# Side-chain requirements of an antibody Fv against a Rhizobium DUF6894 protein

A binder at this site must cover nonpolar side chains while accommodating charged groups and backbone atoms that water would otherwise solvate. The target, a DUF6894 domain-containing protein from Rhizobium, presents strands bearing aromatic and basic residues beside a largely acidic helical surface. All structures and outcomes described here are computed predictions, not measurements.

Target sequence: MSTVARYVFNLITPSGGVNDFAKAYYPSLDDARAEALLVAQELMSRAANQGRDVSSYYIEICNEERRTLSVVTFKQACD

Starting antibody Fv: VH: EVTLKESGPALVKPTQTLTLTCTFSGFSLSTTHVPAGWIRQPPGKALEWLANIWHDDSKVYNPSLKNRLTISKDTSKNQVVLTMTNMDPVDTATYYCARLRLLTFAVWGQGTMVTVSS VL: DIQMTQSPSSLSASVGDRVTITCLASEDIENDLAWYQQKPGKAPKLLIYAASTLASGVPSRFSGSGSGTDYTLTISSLQPEDFATYYCQQYNSLTFTFGGGTKVEIK

Backbone model:
């Protein structure tokens, strides 16, 4: 029986971050990373429409105990 | 551009099994780790979530309907399939498929109306 | 299951009005709340996720607020294209639930 686990996504910026920016269920870290890439692409597109450079931002993916499992940079979302 | 299109019968008789297909365009279910789901809406009524399926074939069903629902993927056809058994006139609704992002339904199909009557 | 109670069920408003729609969850949903707009004969469209984050392409007159169990969608200056039915949806649990909807009609 496949199970999904809850992942916590934190948005990290130079001036700080947004803890618990999003929480969602995925069957693996790979799936959670794929989601984080899509979220980063959307946020960069929105920032570009405003003339802002947010390429230094990243998304931290944590488990429910708040342990960091992975990091997705906005630069990776471009590539 | 990602698009979704539902297909299936417009009319089903009571007790029959409904099979609906959602065809994805603009990305591949075999390589993309994005979940999909089904939602229905009876005429003039609220939205009701039915089921989700993840890339690894993990599934979650609406508890009130789970004994009647099966969700699956056919990645060779780029499709997600919903089967609902023992249809009843109260199941008359527009059925939507949708692509999820952060467990919200970010992209919806146009919907397909299914009428259940003799 | 987490129950979502949406109010009002309908309202009448004029172009330019400020419109407020509320959604009450039966338990804390930790800002895991989305808002959708649906026009007659059309599929719903995602407006807001994470309680307050606008989806791509959504006009800035839409805003979301709230926390815990109480959430609000606000349209700061209603436009002719905003007459529609609005739904909230929680995704805090794996068993997703929608609110009953709020129909916004022309006065």
């Amino acid at each position: 029986m496949s199970t999904v686990a809850r992942y916590v996504f934190n948005l990290i910026t130079p001036s700080g971050g947004v803890n618990d920016f999003a929480k969602a269920y995925y069957p693996s870290l790979d799936d959670a990373r794929a989601e984080a890439l899509l979220v980063a692409q959307e946020l960069m597109s929105r920032a570009a429409n405003q003339g802002r450079d947010v390429s230094s931002y990243y998304i931290e993916i944590c488990n429910e105990e708040r342990r960091t499992l992975s990091v997705v940079t906005f630069k990776q979302a471009c590539d | 551009e990602v698009t979704l299109k539902e297909s299936g019968p417009a009319l089903v008789k009571p007790t029959q099994t409904l099979t609906l297909t959602c065809t994805f365009s603009g990305f591949s279910l075999s390589t993309t780790h994005v979940p999909a789901g089904w939602i229905r809406q009876p005429p003039g009524k609220a939205l009701e979530w039915l089921a989700n399926i993840w890339h690894d074939d993990s599934k979650v069903y609406n508890p009130s309907l789970k004994n009647r629902l099966t969700i699956s993927k056919d990645t060779s056809k780029n499709q997600v399939v919903l089967t609902m058994t023992n249809m009843d006139p109260v199941d008359t609704a527009t059925y939507y498929c949708a692509r999820l992002r952060l467990l919200t339904f970010a992209v919806w199909g146009q919907g397909t109306m299914v009428t259940v009557s003799s | 299951d987490i129950q979502m109670t949406q109010s009002p069920s309908s309202l009448s408003a004029s172009v330019g009005d400020r419109v407020t729609i509320t959604c009450l969850a039966s338990e804390d949903i930790e800002n895991d709340l989305a808002w959708y707009q649906q026009k007659p004969g059309k599929a719903p469209k995602l407006l807001i996720y994470a309680a307050s984050t606008l989806a791509s392409g959504v006009p800035s007159r839409f805003s979301g607020s709230g926390s815990g169990t109480d959430y609000t969608l606000t349209i700061s200056s209603l436009q002719p294209e905003d007459f529609a039915t609005y739904y909230c949806q929680q995704y805090n649990s794996l068993t997703f639930t929608f609110g009953g909807g709020t129909k916004v009609e022309i006065k």

Numbering is sequential along each chain, and antibody residues are labelled heavy or light. Each design is compared with its parent, the best design up to that point.

## The heavy-chain loops along the helix and strand

With heavy R to M at position 99 and R to D at position 101, predicted recognition of the target is far poorer than in the parent. In the parent's CDR-H3, R99 grazes target L38 and R101 forms a salt bridge with target E42. An aspartate could be repelled by this acidic helix, but the design has no reliable modelled pose, and the edits cannot be separated.

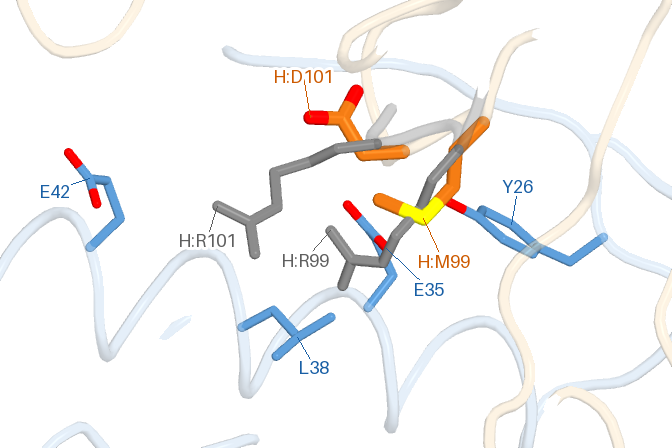
Heavy R to M at position 99 and R to D at position 101 near target E35, L38 and E42, with old side chains gray, new ones orange and target residues blue. These views use one predicted model apiece and draw its polar contacts as dashes; the text counts only contacts that most of the models share.

With heavy H to K at position 55, modelled engagement wanes sharply. This CDR-H2 histidine only brushes target D31. Lysine might seem a good match for that acid, yet the design cannot be placed with confidence, and the contacts leave the loss unexplained.

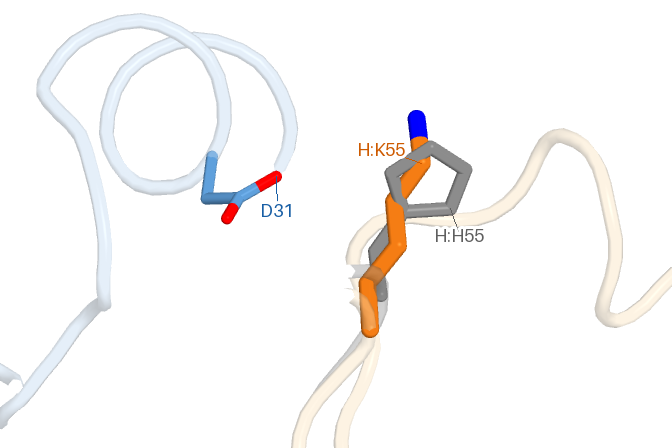
Heavy H to K at position 55, beside target D31.

If heavy L to S at position 103 and light L to Q at position 54 are introduced, the Fv is predicted to be a tighter partner. In CDR-H3, the leucine lies against target A24 and Y25, whereas serine keeps the A24 contact and hydrogen-bonds to the Y25 backbone. In CDR-L2, light position 54 loses its backbone hydrogen bond to target R46. Elsewhere, heavy H33 gains contact with target A34, while backbone bonds from heavy L102 to target E35 and light S56 to target E42 disappear. A small hydroxyl may suit the strand's polar backbone, although neither edit is isolated. Both are carried forward.

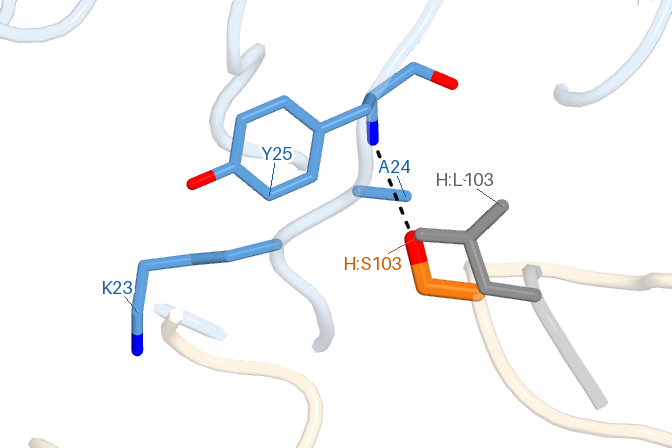
Heavy L to S at position 103, with target K23, A24 and Y25.

## The basic strand patch and acidic helix

For light N to D at position 92, predicted binding stays about level. This CDR-L3 residue keeps its backbone hydrogen bond to target Y25 and adds a salt bridge and backbone bond to target R6. The cost of stripping water from a carboxylate may cancel the gain, and the parent is retained.

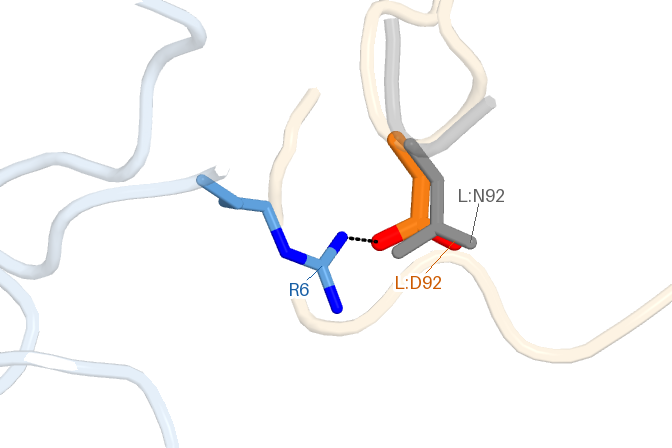
Light N to D at position 92, beside target R6.

In the design with heavy R to N at position 101 and light E to Y at position 30, computed recognition is far poorer. Heavy N101 loses the salt bridge to target E42 and scarcely reaches E35. Light Y30, in CDR-L1, keeps the backbone bond to target K23 but loses the salt bridge to R6. Heavy L102 also loses a backbone bond to target Y26. Lost charge pairing is a plausible cause, with each edit's share unknown.

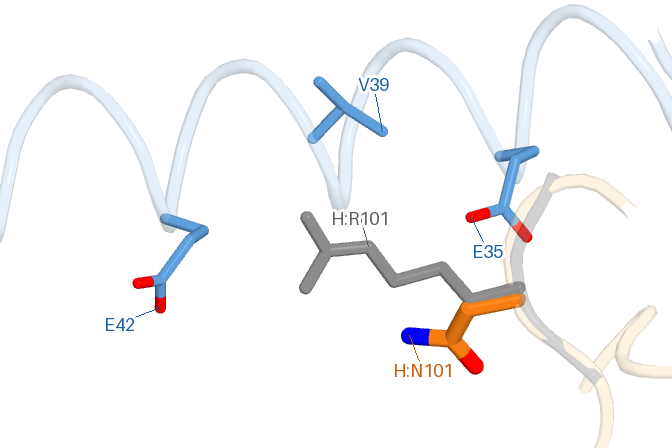
Heavy R to N at position 101, with target E35, V39 and E42.

With light N to V at position 92, predicted engagement intensifies. The backbone bond to target Y25 persists, and heavy R101 now rests against target L38. Valine's branched side chain may steady the loop, though the local contacts do not explain the gain. This design becomes the parent.

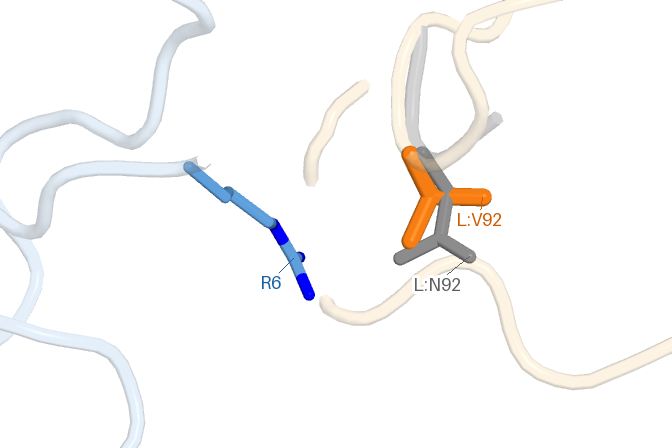
Light N to V at position 92, beside target R6.

## The target's N-terminal segment and adjoining strand

If heavy S to E at position 58 and light D to T at position 32 are combined, the Fv is expected to be a far looser partner. In the parent, heavy S58 of CDR-H2 skims target S2, T3, V4 and P27, while light D32 of CDR-L1 forms salt bridges with target R6 and K23. No dependable pose emerges, so either the added or the removed charge could be responsible.

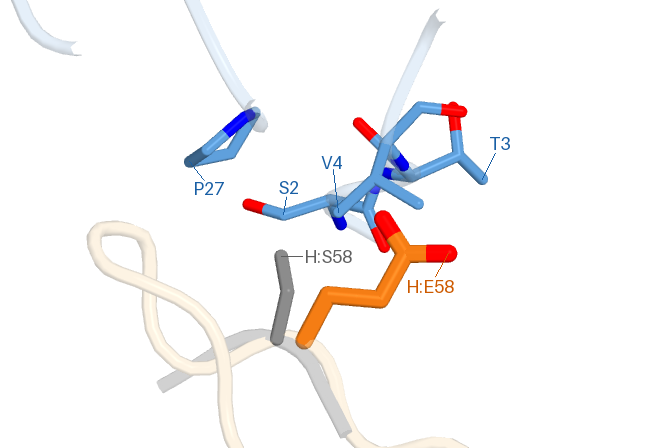
Heavy S to E at position 58, laid onto the parent's pose, with target S2, T3, V4 and P27.

For heavy W to L at position 54, predicted binding drops steeply. This CDR-H2 tryptophan spreads over target V4, Y25, Y26 and P27 and hydrogen-bonds to the Y25 backbone. The design's placement is uncertain, but leucine lacks both the broad ring and its NH donor, which probably accounts for the loss.

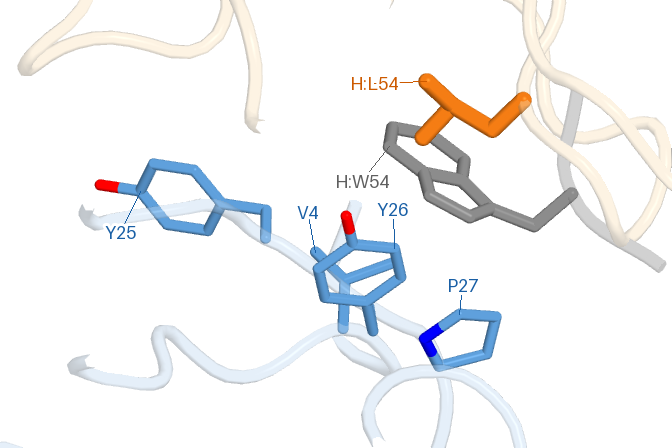
Heavy W to L at position 54, with target V4, Y25, Y26 and P27.

In the design with light Q to L at position 54 and V to D at position 92, modelled recognition is far poorer. Light L54 regains its backbone bond to target R46, and light D92 pairs with target R6 while still bonding to the Y25 site through the backbone. These contacts do not explain the decline, and they show that added polar pairings need not improve a design.

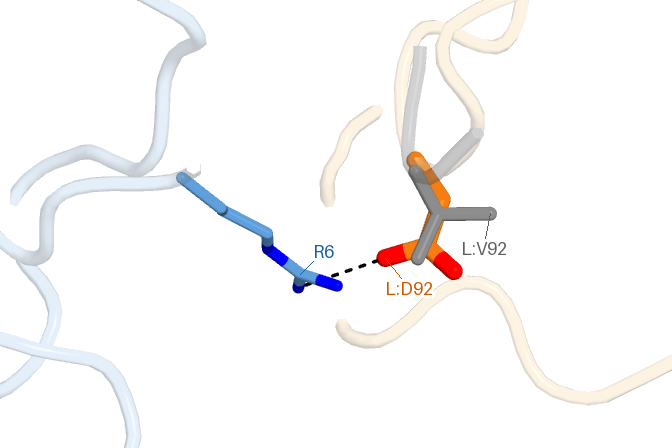
Light V to D at position 92, beside target R6.

With heavy S to Y at position 58, computed engagement wanes greatly. Where serine makes only glancing contact, tyrosine presses against target S2, T3 and V4, with a backbone bond to S2. Heavy R99 gains a salt bridge to target E35, but heavy R101 loses its own to E35 and its contact with L38, and heavy W54 loses its packing against target Y26. The bulky ring may shift the Fv out of a better fit.

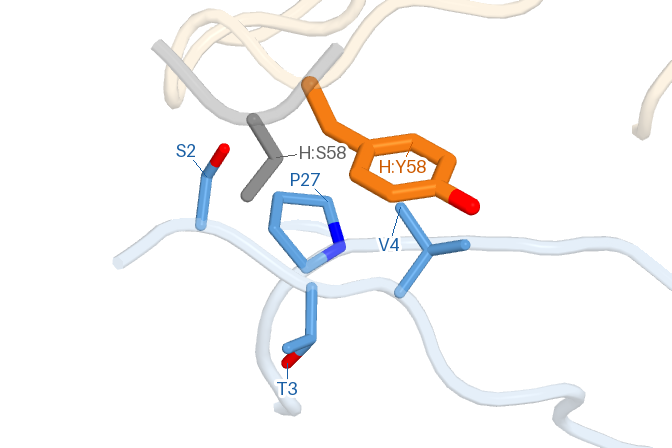
Heavy S to Y at position 58, with target S2, T3, V4 and P27.

If light E to Q at position 30 is introduced, the Fv is predicted to be an essentially unchanged partner. A hydrogen bond replaces the salt bridge to target R6, and the backbone bond to target K23 remains. A neutral polar group therefore appears sufficient here. The edit is not kept.

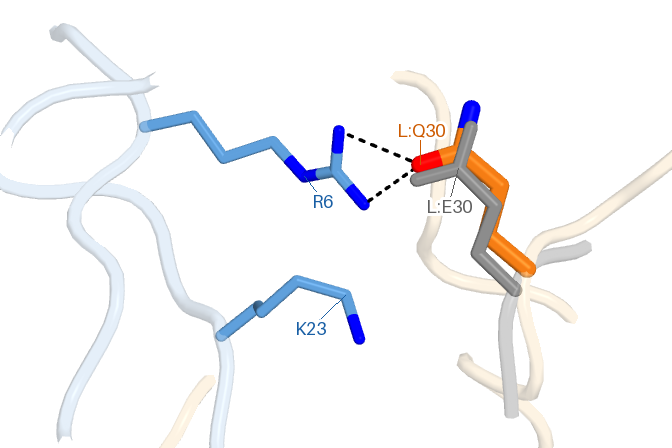
Light E to Q at position 30, with target R6 and K23.

For heavy D to N at position 56 with S to L at position 103, predicted binding goes far down. Heavy N56, in CDR-H2, stays against target P27 but loses the hydrogen bond to S2. Heavy L103 trades the bond to the target Y25 backbone for nonpolar contact. Either lost bond could matter in this comparison.

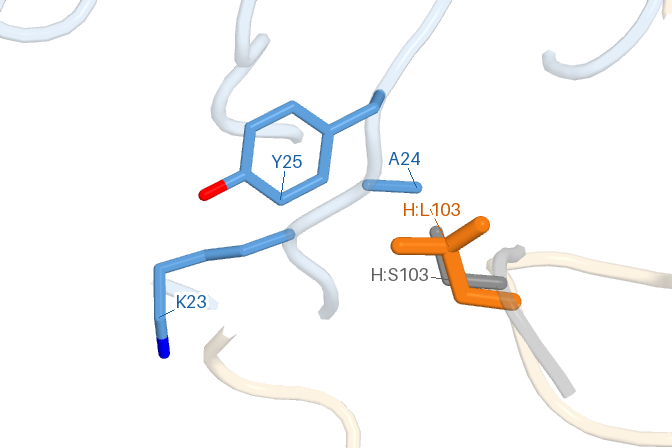
Heavy S to L at position 103, with target K23, A24 and Y25.

With heavy S to E at position 58 alone, predicted recognition is far poorer than in the parent. Glutamate makes fuller contact with target V4 and P27, but heavy D56 now approaches the like-charged target D31, and heavy R101 leaves target L38. Together with the tyrosine result, this suggests limited room at position 58. Because this edit suffices for a large loss, the effect of the earlier light threonine remains unresolved.

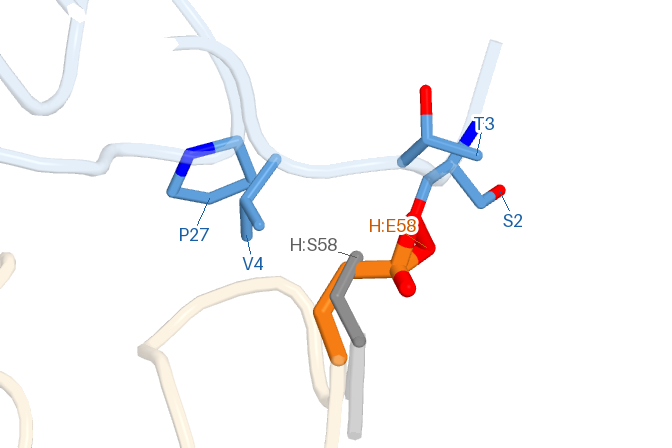
Heavy S to E at position 58, with target S2, T3, V4 and P27.

## CDR-H1 and the interface rim

With heavy S to A at position 30 and P to T at position 35, modelled engagement intensifies. Heavy position 30 has no stable target contact before or after, and threonine touches target Y26 less than proline does. Nearby, heavy H33 gains contact with target D30. The benefit may come indirectly from the shape of CDR-H1, and neither edit can be credited alone. Both pass into the new parent.

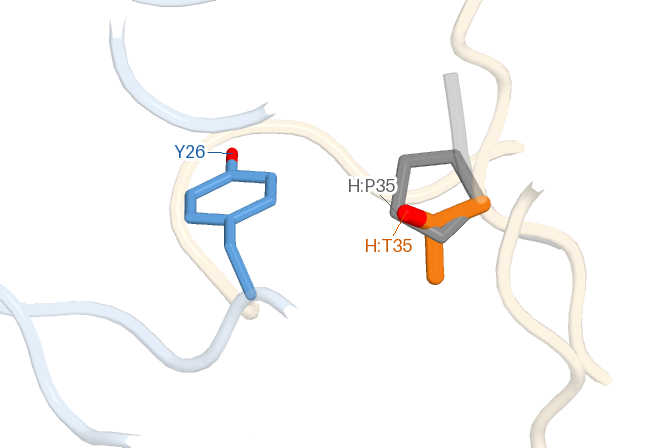
Heavy P to T at position 35, beside target Y26.

If heavy H to F at position 33 and light L to P at position 94 are introduced, the Fv is expected to bind about as tightly as before. Phenylalanine covers target D30, D31 and A34 without histidine's hydrogen bond to D31. Proline, in CDR-L3, retains target Y25 but loses V4, while heavy W54 gains packing against Y25. These changes may offset one another, and the parent stands.

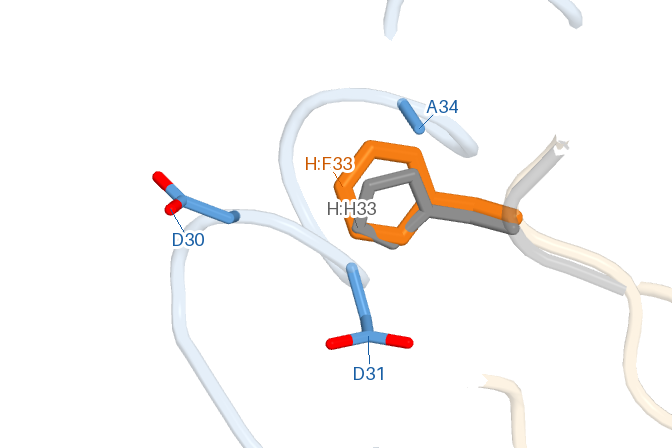
Heavy H to F at position 33, with target D30, D31 and A34.

For heavy D to N at position 56 alone, predicted binding stays roughly put. Contact with target P27 survives and the hydrogen bond to target S2 is lost. Although the parent has since changed, this points to leucine at heavy position 103 as the likelier cause of the earlier paired loss. Heavy D56 is retained.

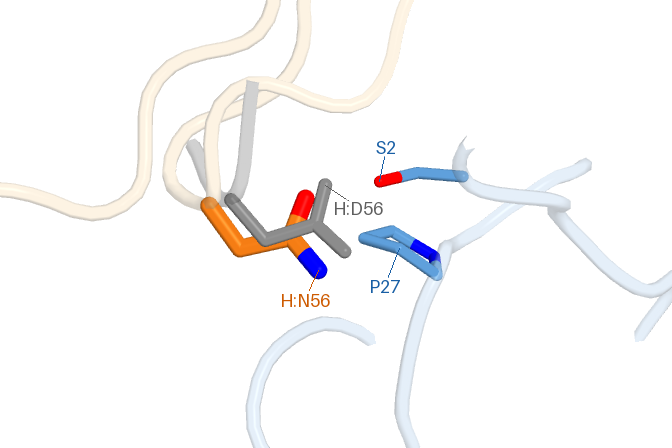
Heavy D to N at position 56, with target S2 and P27.

In the design with light T to R at position 53 and S to R at position 56, computed recognition about equals the parent's. Light R53 turns a marginal contact with target F21 into packing and a hydrogen bond to its backbone. Light R56 only skirts target E42 and R46, much as serine skirts R46. Ordering long, flexible side chains may cost what these contacts return, and neither edit is kept.

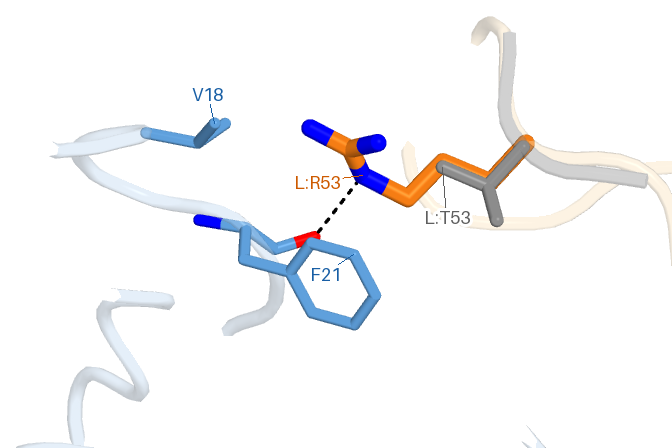
Light T to R at position 53, with target V18 and F21.

## The interface as a whole

The best design carries heavy A30, T35 and S103 with light Q54 and V92. It is predicted to bind far better than the start, and its interface is modelled with confidence.

Final sequence: VH: EVTLKESGPALVKPTQTLTLTCTFSGFSLATTHVTAGWIRQPPGKALEWLANIWHDDSKVYNPSLKNRLTISKDTSKNQVVLTMTNMDPVDTATYYCARLRLSTFAVWGQGTMVTVSS VL: DIQMTQSPSSLSASVGDRVTITCLASEDIENDLAWYQQKPGKAPKLLIYAASTQASGVPSRFSGSGSGTDYTLTISSLQPEDFATYYCQQYVSLTFTFGGGTKVEIK

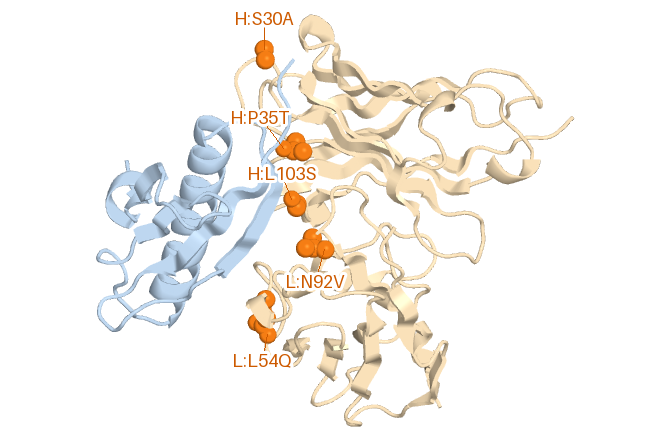
The final complex, with the target pale blue, the Fv pale orange and side chains that differ from the start as orange spheres.

The predictions favor a broad aromatic side chain with a hydrogen-bond donor, heavy W54, over target V4 and Y25 to P27. They also appear to favor a small hydroxyl, heavy S103, at the target Y25 backbone, beside the nonpolar packing of heavy L102. Heavy R101 pairs with target E35 and E42, and light D32 with target R6 and K23. Both charges are sensible to preserve, although neither is tested alone.

At light position 92, valine is preferred to asparagine, while aspartate offers no advantage. Heavy A30 and T35 are supported as a pair, and light position 30 and heavy position 56 tolerate neutral amides. The predictions argue against leucine at heavy position 54, lysine at heavy position 55 and large replacements for heavy S58, where new local contacts come with losses elsewhere in the interface.